Substitutions in a nanobody directed at a helix-turn-helix transcriptional regulator

The target is a helix-turn-helix transcriptional regulator, or possibly one domain of it, with the sequence: MADEINEIGDRLRWIREARQMNQATFCRLVKIEQQAWNNYERGTRRISLDQALKVCAKTGASLDFIYRGISSALPHDLAMAIEEQQRKGARRR

The starting nanobody, numbered sequentially along its chain like the target, is: QVQLQESGGGLVQPGGSLRLSCAASGRLSPNDDSSWFRQAPGKEREFVAVALGDDKIAFYADSVQGRFTVSRDDAKNTVYLQMNSLKPEDTAVYYCAIHEAFMGGRSVFYWGQGTQVTVSA

All structures and binding effects described here are computed predictions, not measurements.

The first trial changes F to W at position 102, in the binder's CDR3, and computed binding stays about level. F102 has no persistent contact with the target, and the larger tryptophan only grazes target A57. The extra ring surface seems to find little to rest against, and the starting design is retained.

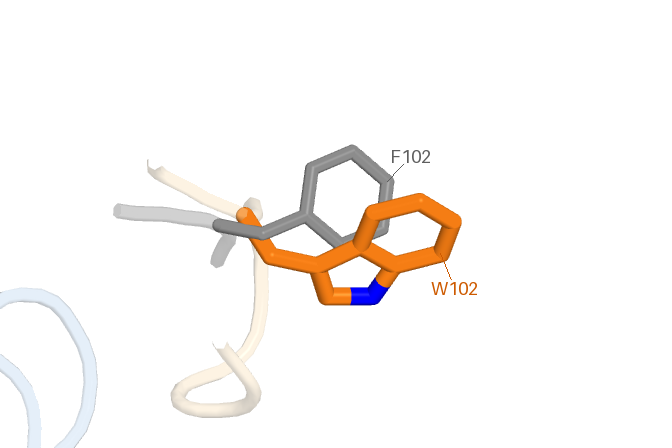
F to W at position 102, with the old binder laid onto the new pose, the old side chain gray and the new one orange; target residues, blue in the close-ups, are too distant to be drawn here. Dashes in these pictures mark polar contacts in a single prediction; the text follows the consensus of the predictions, so the two can differ.

The second trial, F to Y at position 59 in CDR2, is predicted to weaken binding. F59 lies against R28 and L29 on a target helix, whereas the tyrosine variant cannot be placed reliably. Tyrosine differs only by a hydroxyl group, so this patch may have little tolerance for added polarity or length. Phenylalanine stays.

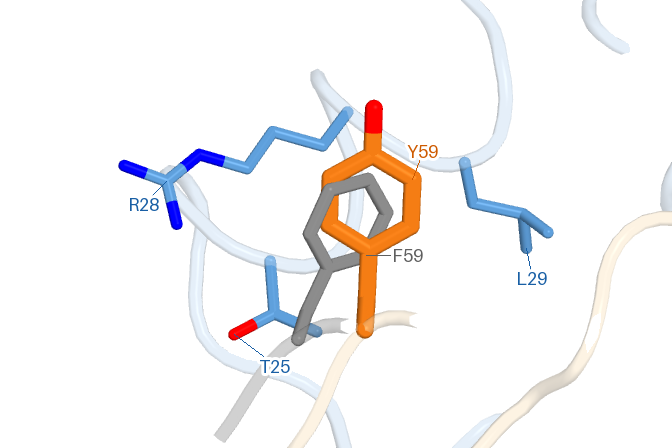
F to Y at position 59, shown with target T25, R28 and L29.

With D to Y at position 54 in CDR2 and A to W at position 101 in CDR3, computed binding goes down. D54 forms salt bridges with target K31 and K58, and A101 lightly brushes target A57. The variant's position on the target is uncertain. Lost charge pairing or crowding by tryptophan could be responsible, and both substitutions are dropped.

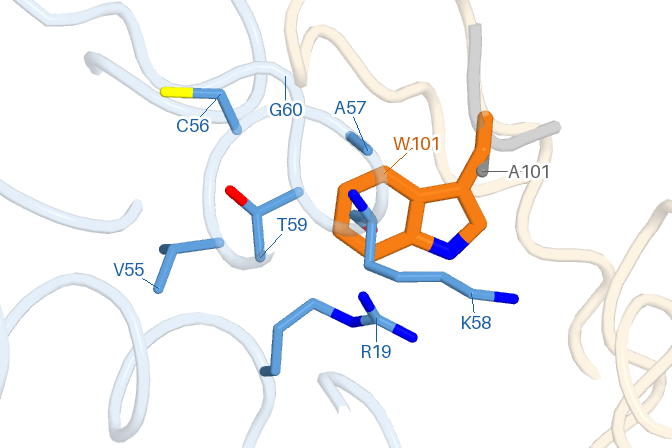
A to W at position 101, with the variant laid onto the earlier pose beside target R19 and V55 through G60.

The fourth trial combines D to V at position 55 in CDR2 with F to Y at position 102, and is predicted to weaken binding. No dependable complex emerges, and neither is kept. Valine cannot reproduce the salt bridge from D55 to target K31, whereas F102 has no lasting contact to lose. The missing charge is thus the likelier cause, although it is not tested alone.

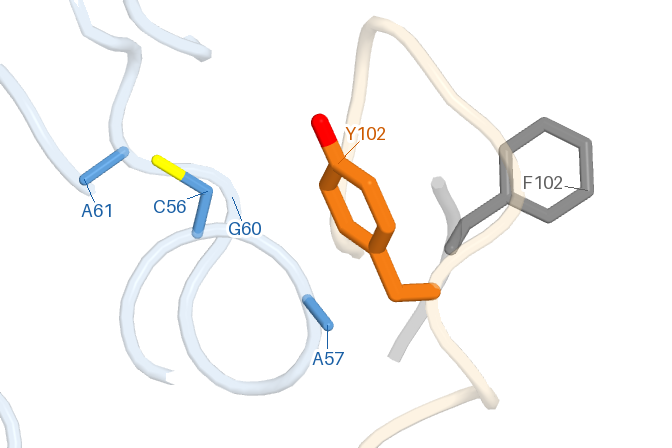
F to Y at position 102, with the variant laid onto the earlier pose beside target C56, A57, G60 and A61.

Next come H to D at position 99 and A to Y at position 101, both in CDR3, and computed binding goes down. H99 rests against target K58 and T59, with A101 just reaching target A57, but the variant has no well-defined binding mode. Burying a carboxylate may be costly even near a lysine, or tyrosine may be too bulky. The pair is set aside.

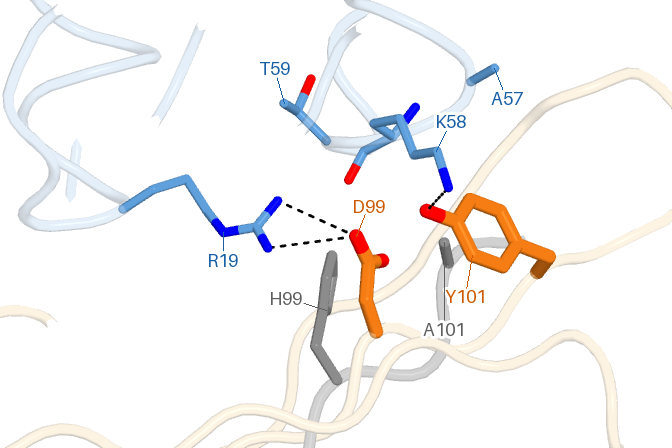
H to D at position 99 and A to Y at position 101, shown with target R19, A57, K58 and T59.

The sixth trial, F to E at position 59 with A to E at position 101, is predicted to weaken binding. Glutamate might seem a suitable partner for target R28, but it removes the ring that covers both that arginine and L29, while the other substitution puts a charge near nonpolar target A57. The modelled placement is unreliable and the blame cannot be divided. The starting design remains the best design so far.

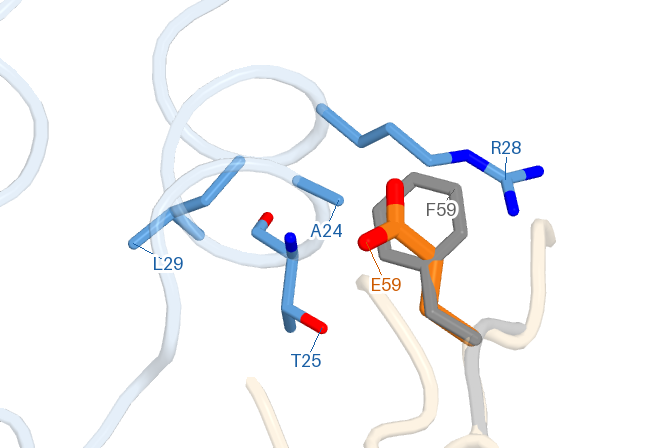
F to E at position 59, with the variant laid onto the earlier pose beside target A24, T25, R28 and L29.

When the seventh trial changes H to T at position 99 alone, computed binding goes up. Threonine gives up the histidine's packing against target K58 and T59, keeping only a faint contact with K58. Further along CDR3, however, R106 gains contact with target S62, and S107 forms a hydrogen bond to the backbone of target A57. A small, uncharged residue at 99 may let the loop settle more closely. This variant becomes the best design so far.

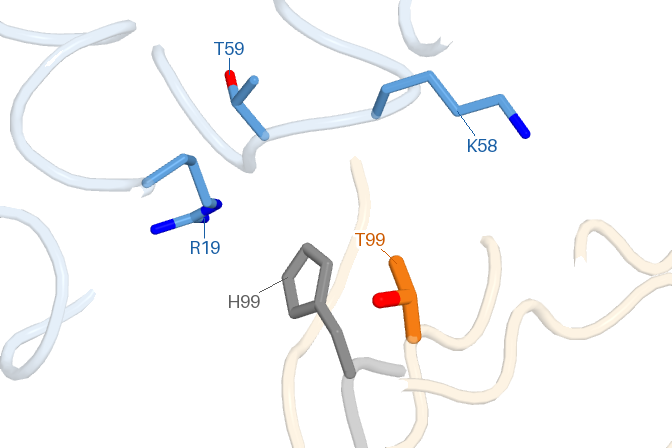
H to T at position 99, shown with target R19, K58 and T59.

On that background, F to L at position 109 in CDR3 is predicted to weaken binding greatly. F109 lies against target R19, and the leucine variant finds no convincing fit. An aromatic face can make stacking and cation–π interactions with arginine that leucine cannot, which suggests that hydrophobicity alone is insufficient here. The substitution is discarded.

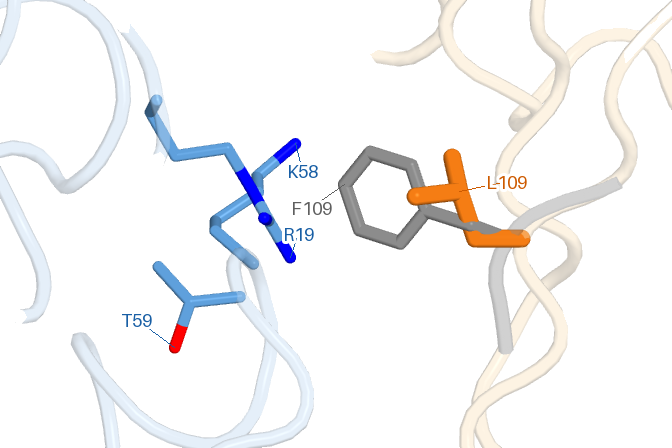
F to L at position 109, with the variant laid onto the earlier pose beside target R19, K58 and T59.

The ninth trial makes a single substitution, D to Y at position 55, and computed binding goes down sharply. Tyrosine has no negative charge with which to maintain the salt bridge to target K31, and the complex becomes poorly defined. As with the earlier valine, the result points to a need for an acidic residue opposite this lysine. D55 is retained.

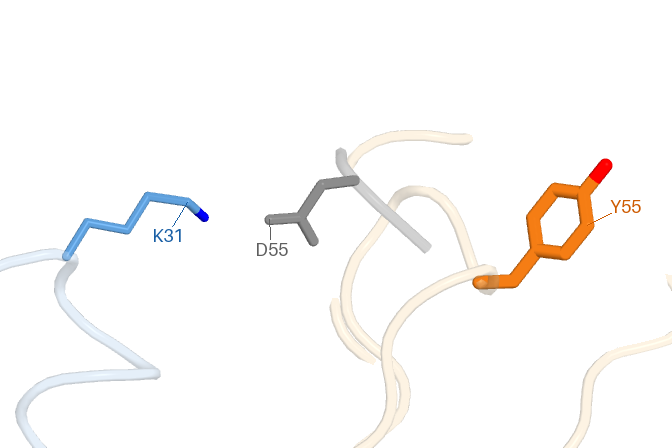
D to Y at position 55, with the variant laid onto the earlier pose beside target K31.

Pairing D to E at position 33 in CDR1 with D to N at position 55 is predicted to weaken binding severely. D33 forms a salt bridge with target K58, as D55 does with K31, and the variant yields no trustworthy arrangement. Glutamate keeps the charge but lengthens the side chain, while asparagine keeps the shape but loses the charge. Either could disrupt a salt bridge, and neither is carried forward.

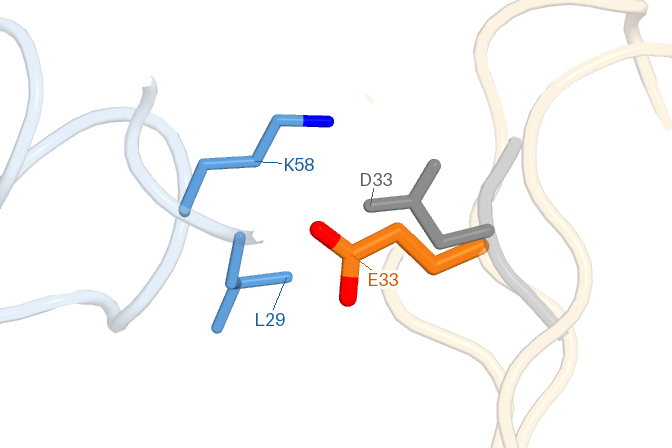
D to E at position 33, with the variant laid onto the earlier pose beside target L29 and K58.

In the eleventh trial, G to P at position 105 in CDR3, computed binding goes down steeply. G105 makes a backbone-to-backbone hydrogen bond with target A57, and the proline variant has no secure placement. Proline lacks an amide hydrogen and restricts backbone angles, so it probably cannot follow the close approach that glycine allows. Glycine is kept.

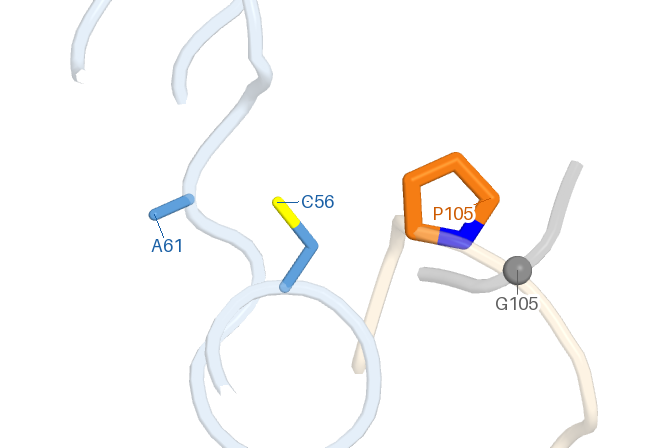
G to P at position 105, shown with target C56 and A61.

The twelfth trial joins L to S at position 52 with F to E at position 59, both in CDR2, and is predicted to weaken binding by a wide margin. L52 lightly contacts target R28, L29, K31 and K58, while F59 now covers T25, R28 and L29. Both replacements remove nonpolar surface from the same region, plausibly explaining why the binder can no longer be positioned with confidence. Their separate effects are unknown, and both are dropped.

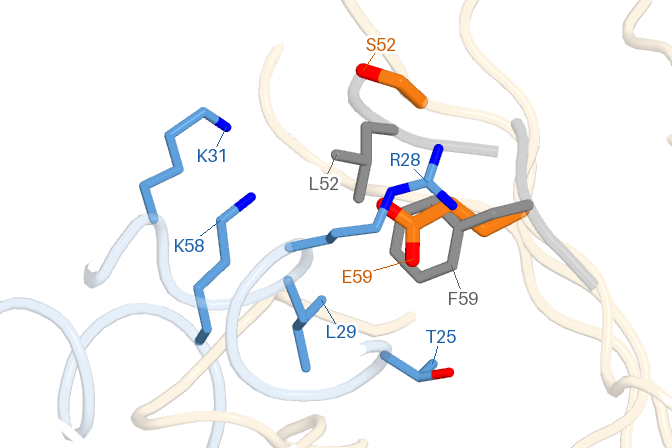
F to E at position 59 and L to S at position 52, with the variant laid onto the earlier pose beside target T25, R28, L29, K31 and K58.

With D to V at position 54 and G to L at position 105, computed binding goes down markedly. Valine removes the charge that pairs with target K31 and K58, and leucine adds bulk where the binder's backbone bonds to target A57. Either may account for the variant's ill-defined position. The best design so far still carries only the threonine at 99.

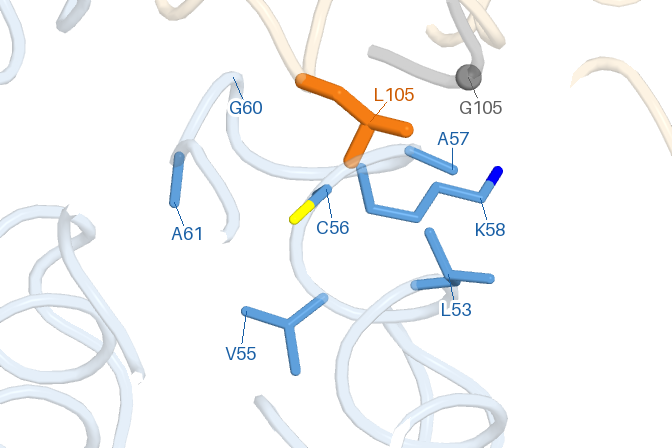
G to L at position 105, with the variant laid onto the earlier pose beside target L53, V55 through K58, G60 and A61.

The fourteenth trial, N to D at position 31 in CDR1 with F to W at position 109, is predicted to strengthen binding greatly. Binder position 31 makes no sustained contact before or after. W109 preserves the packing against target R19 and adds a hydrogen bond to the backbone of target K58, presumably through the indole NH that phenylalanine lacks. R106 also gains contact with target G60 and A61, and S107 bonds to the K58 backbone. The contacts favor tryptophan as the explanation, but it is not isolated, and both substitutions enter the best design so far.

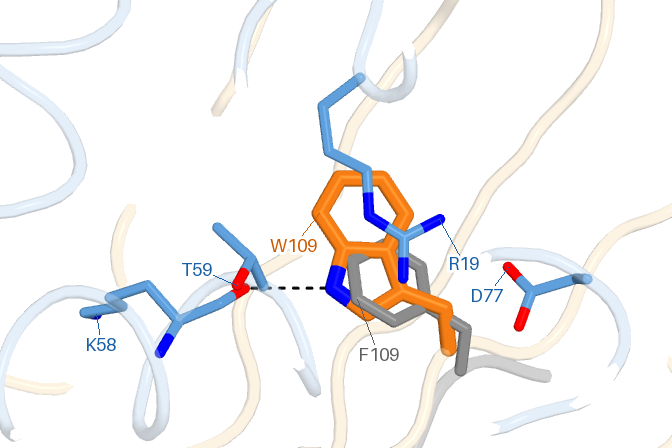
F to W at position 109, shown with target R19, K58, T59 and D77.

The next trial changes R to F at position 106 and S to Y at position 107, and computed binding goes down heavily. R106 lies along target C56, G60, A61 and S62 and bonds to the backbone of A73. S107 rests against target K58 and bonds to the backbone from A57 through G60. Aromatic rings are unlikely to reproduce this close polar network, and no clear binding mode results. The pair is not kept.

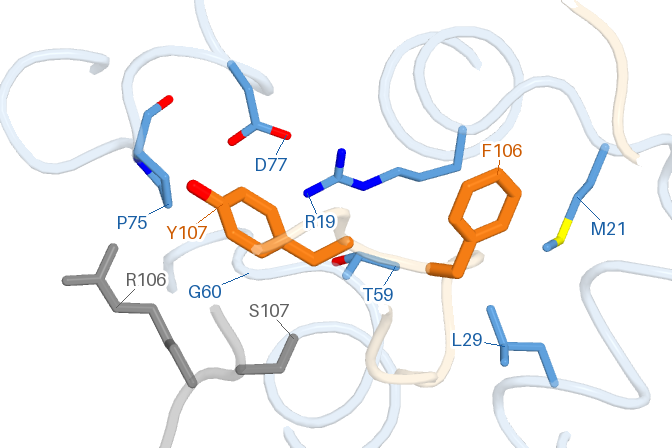
R to F at position 106 and S to Y at position 107, with the variant laid onto the earlier pose beside target R19, M21, L29, T59, G60, P75 and D77.

The sixteenth trial, S to Q at position 107 alone, is predicted to weaken binding drastically. Glutamine can form hydrogen bonds, yet the variant cannot be docked with any certainty. Serine nestles against target A57 through G60, where a helix ends, and the site probably needs a short side chain as well as a polar one. Serine remains.

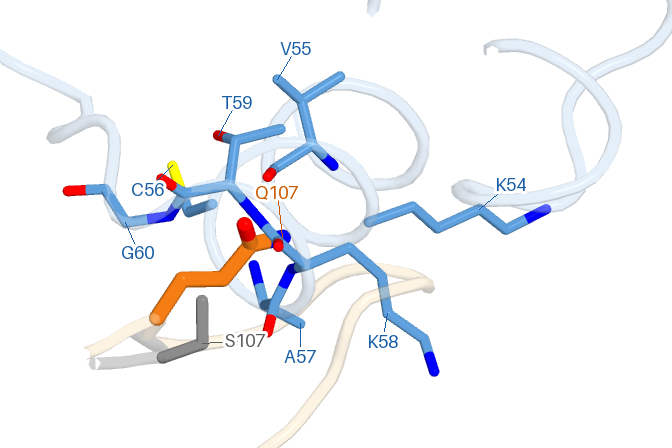
S to Q at position 107, with the variant laid onto the earlier pose beside target K54 through G60.

Changing I to T at position 57 in CDR2 makes computed binding go up. Neither residue contacts the target consistently, and the only other difference noted is that R106 loses contact with target A61. The contacts do not explain the gain, but the threonine joins the best design so far.

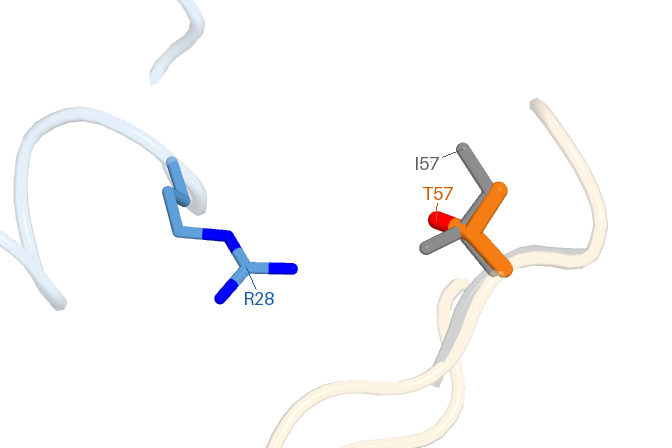
I to T at position 57, shown with target R28.

The eighteenth trial pairs F to L at position 102 with V to I at position 108, both in CDR3, and is predicted to strengthen binding. Position 102 still has no regular partner, but I108 reaches target P75, which valine does not consistently touch. Framework W111 gains contact with target D77, and S107 trades its bond to the target backbone at K58 for one at C56. Isoleucine's extra carbon may improve the nonpolar fit, though the credit cannot be separated. Both substitutions are kept.

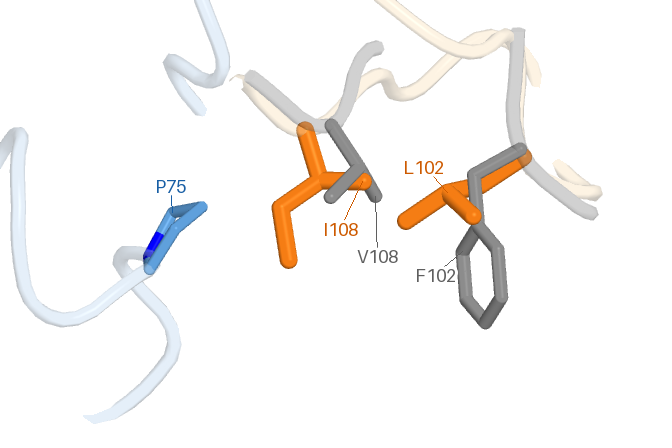
V to I at position 108 and F to L at position 102, shown with target P75.

This design is the best overall, with a confidently modelled interface and far stronger predicted binding than the start. It carries D31, T57, T99, L102, I108 and W109, and its sequence is: QVQLQESGGGLVQPGGSLRLSCAASGRLSPDDDSSWFRQAPGKEREFVAVALGDDKTAFYADSVQGRFTVSRDDAKNTVYLQMNSLKPEDTAVYYCAITEALMGGRSIWYWGQGTQVTVSA

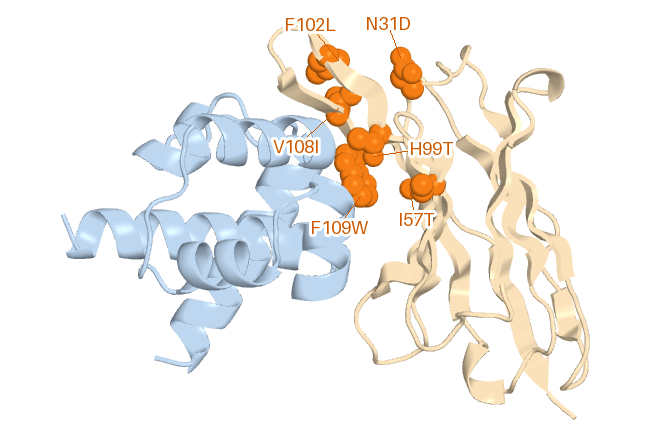
The final complex, with the target pale blue, the binder pale orange and the side chains that differ from the start as orange spheres.

For this target, the predictions favor acidic residues opposite its lysines: in the final model, binder D33 and D54 pair with K58, and D55 with K31. Only position 55 is tested alone among these. They also favor phenylalanine at 59 against target T25, R28 and L29, and a large aromatic at 109 against target R19, where tryptophan can also bond to the backbone of K58. Framework contacts complete the surface, although none is varied: F37 and R45 meet target Q20, F47 meets M21 and T25, E44 pairs with K88, and W111 lies against and bonds to D77.

In CDR3, the predictions favor a close fit to the target's backbone, with a small neutral threonine at 99, glycine at 105, arginine at 106 reaching target A73, and serine at 107 bonding to the end of the helix. Isoleucine at 108 appears to suit target P75, while position 102 contributes little direct contact. The substitutions to avoid, on these predictions, are those that neutralize the aspartates, add polarity at 59, remove the ring at 109, or put larger side chains at 105 and 107. Bulky or charged residues at 101 are also suspect, though they appear only alongside other substitutions.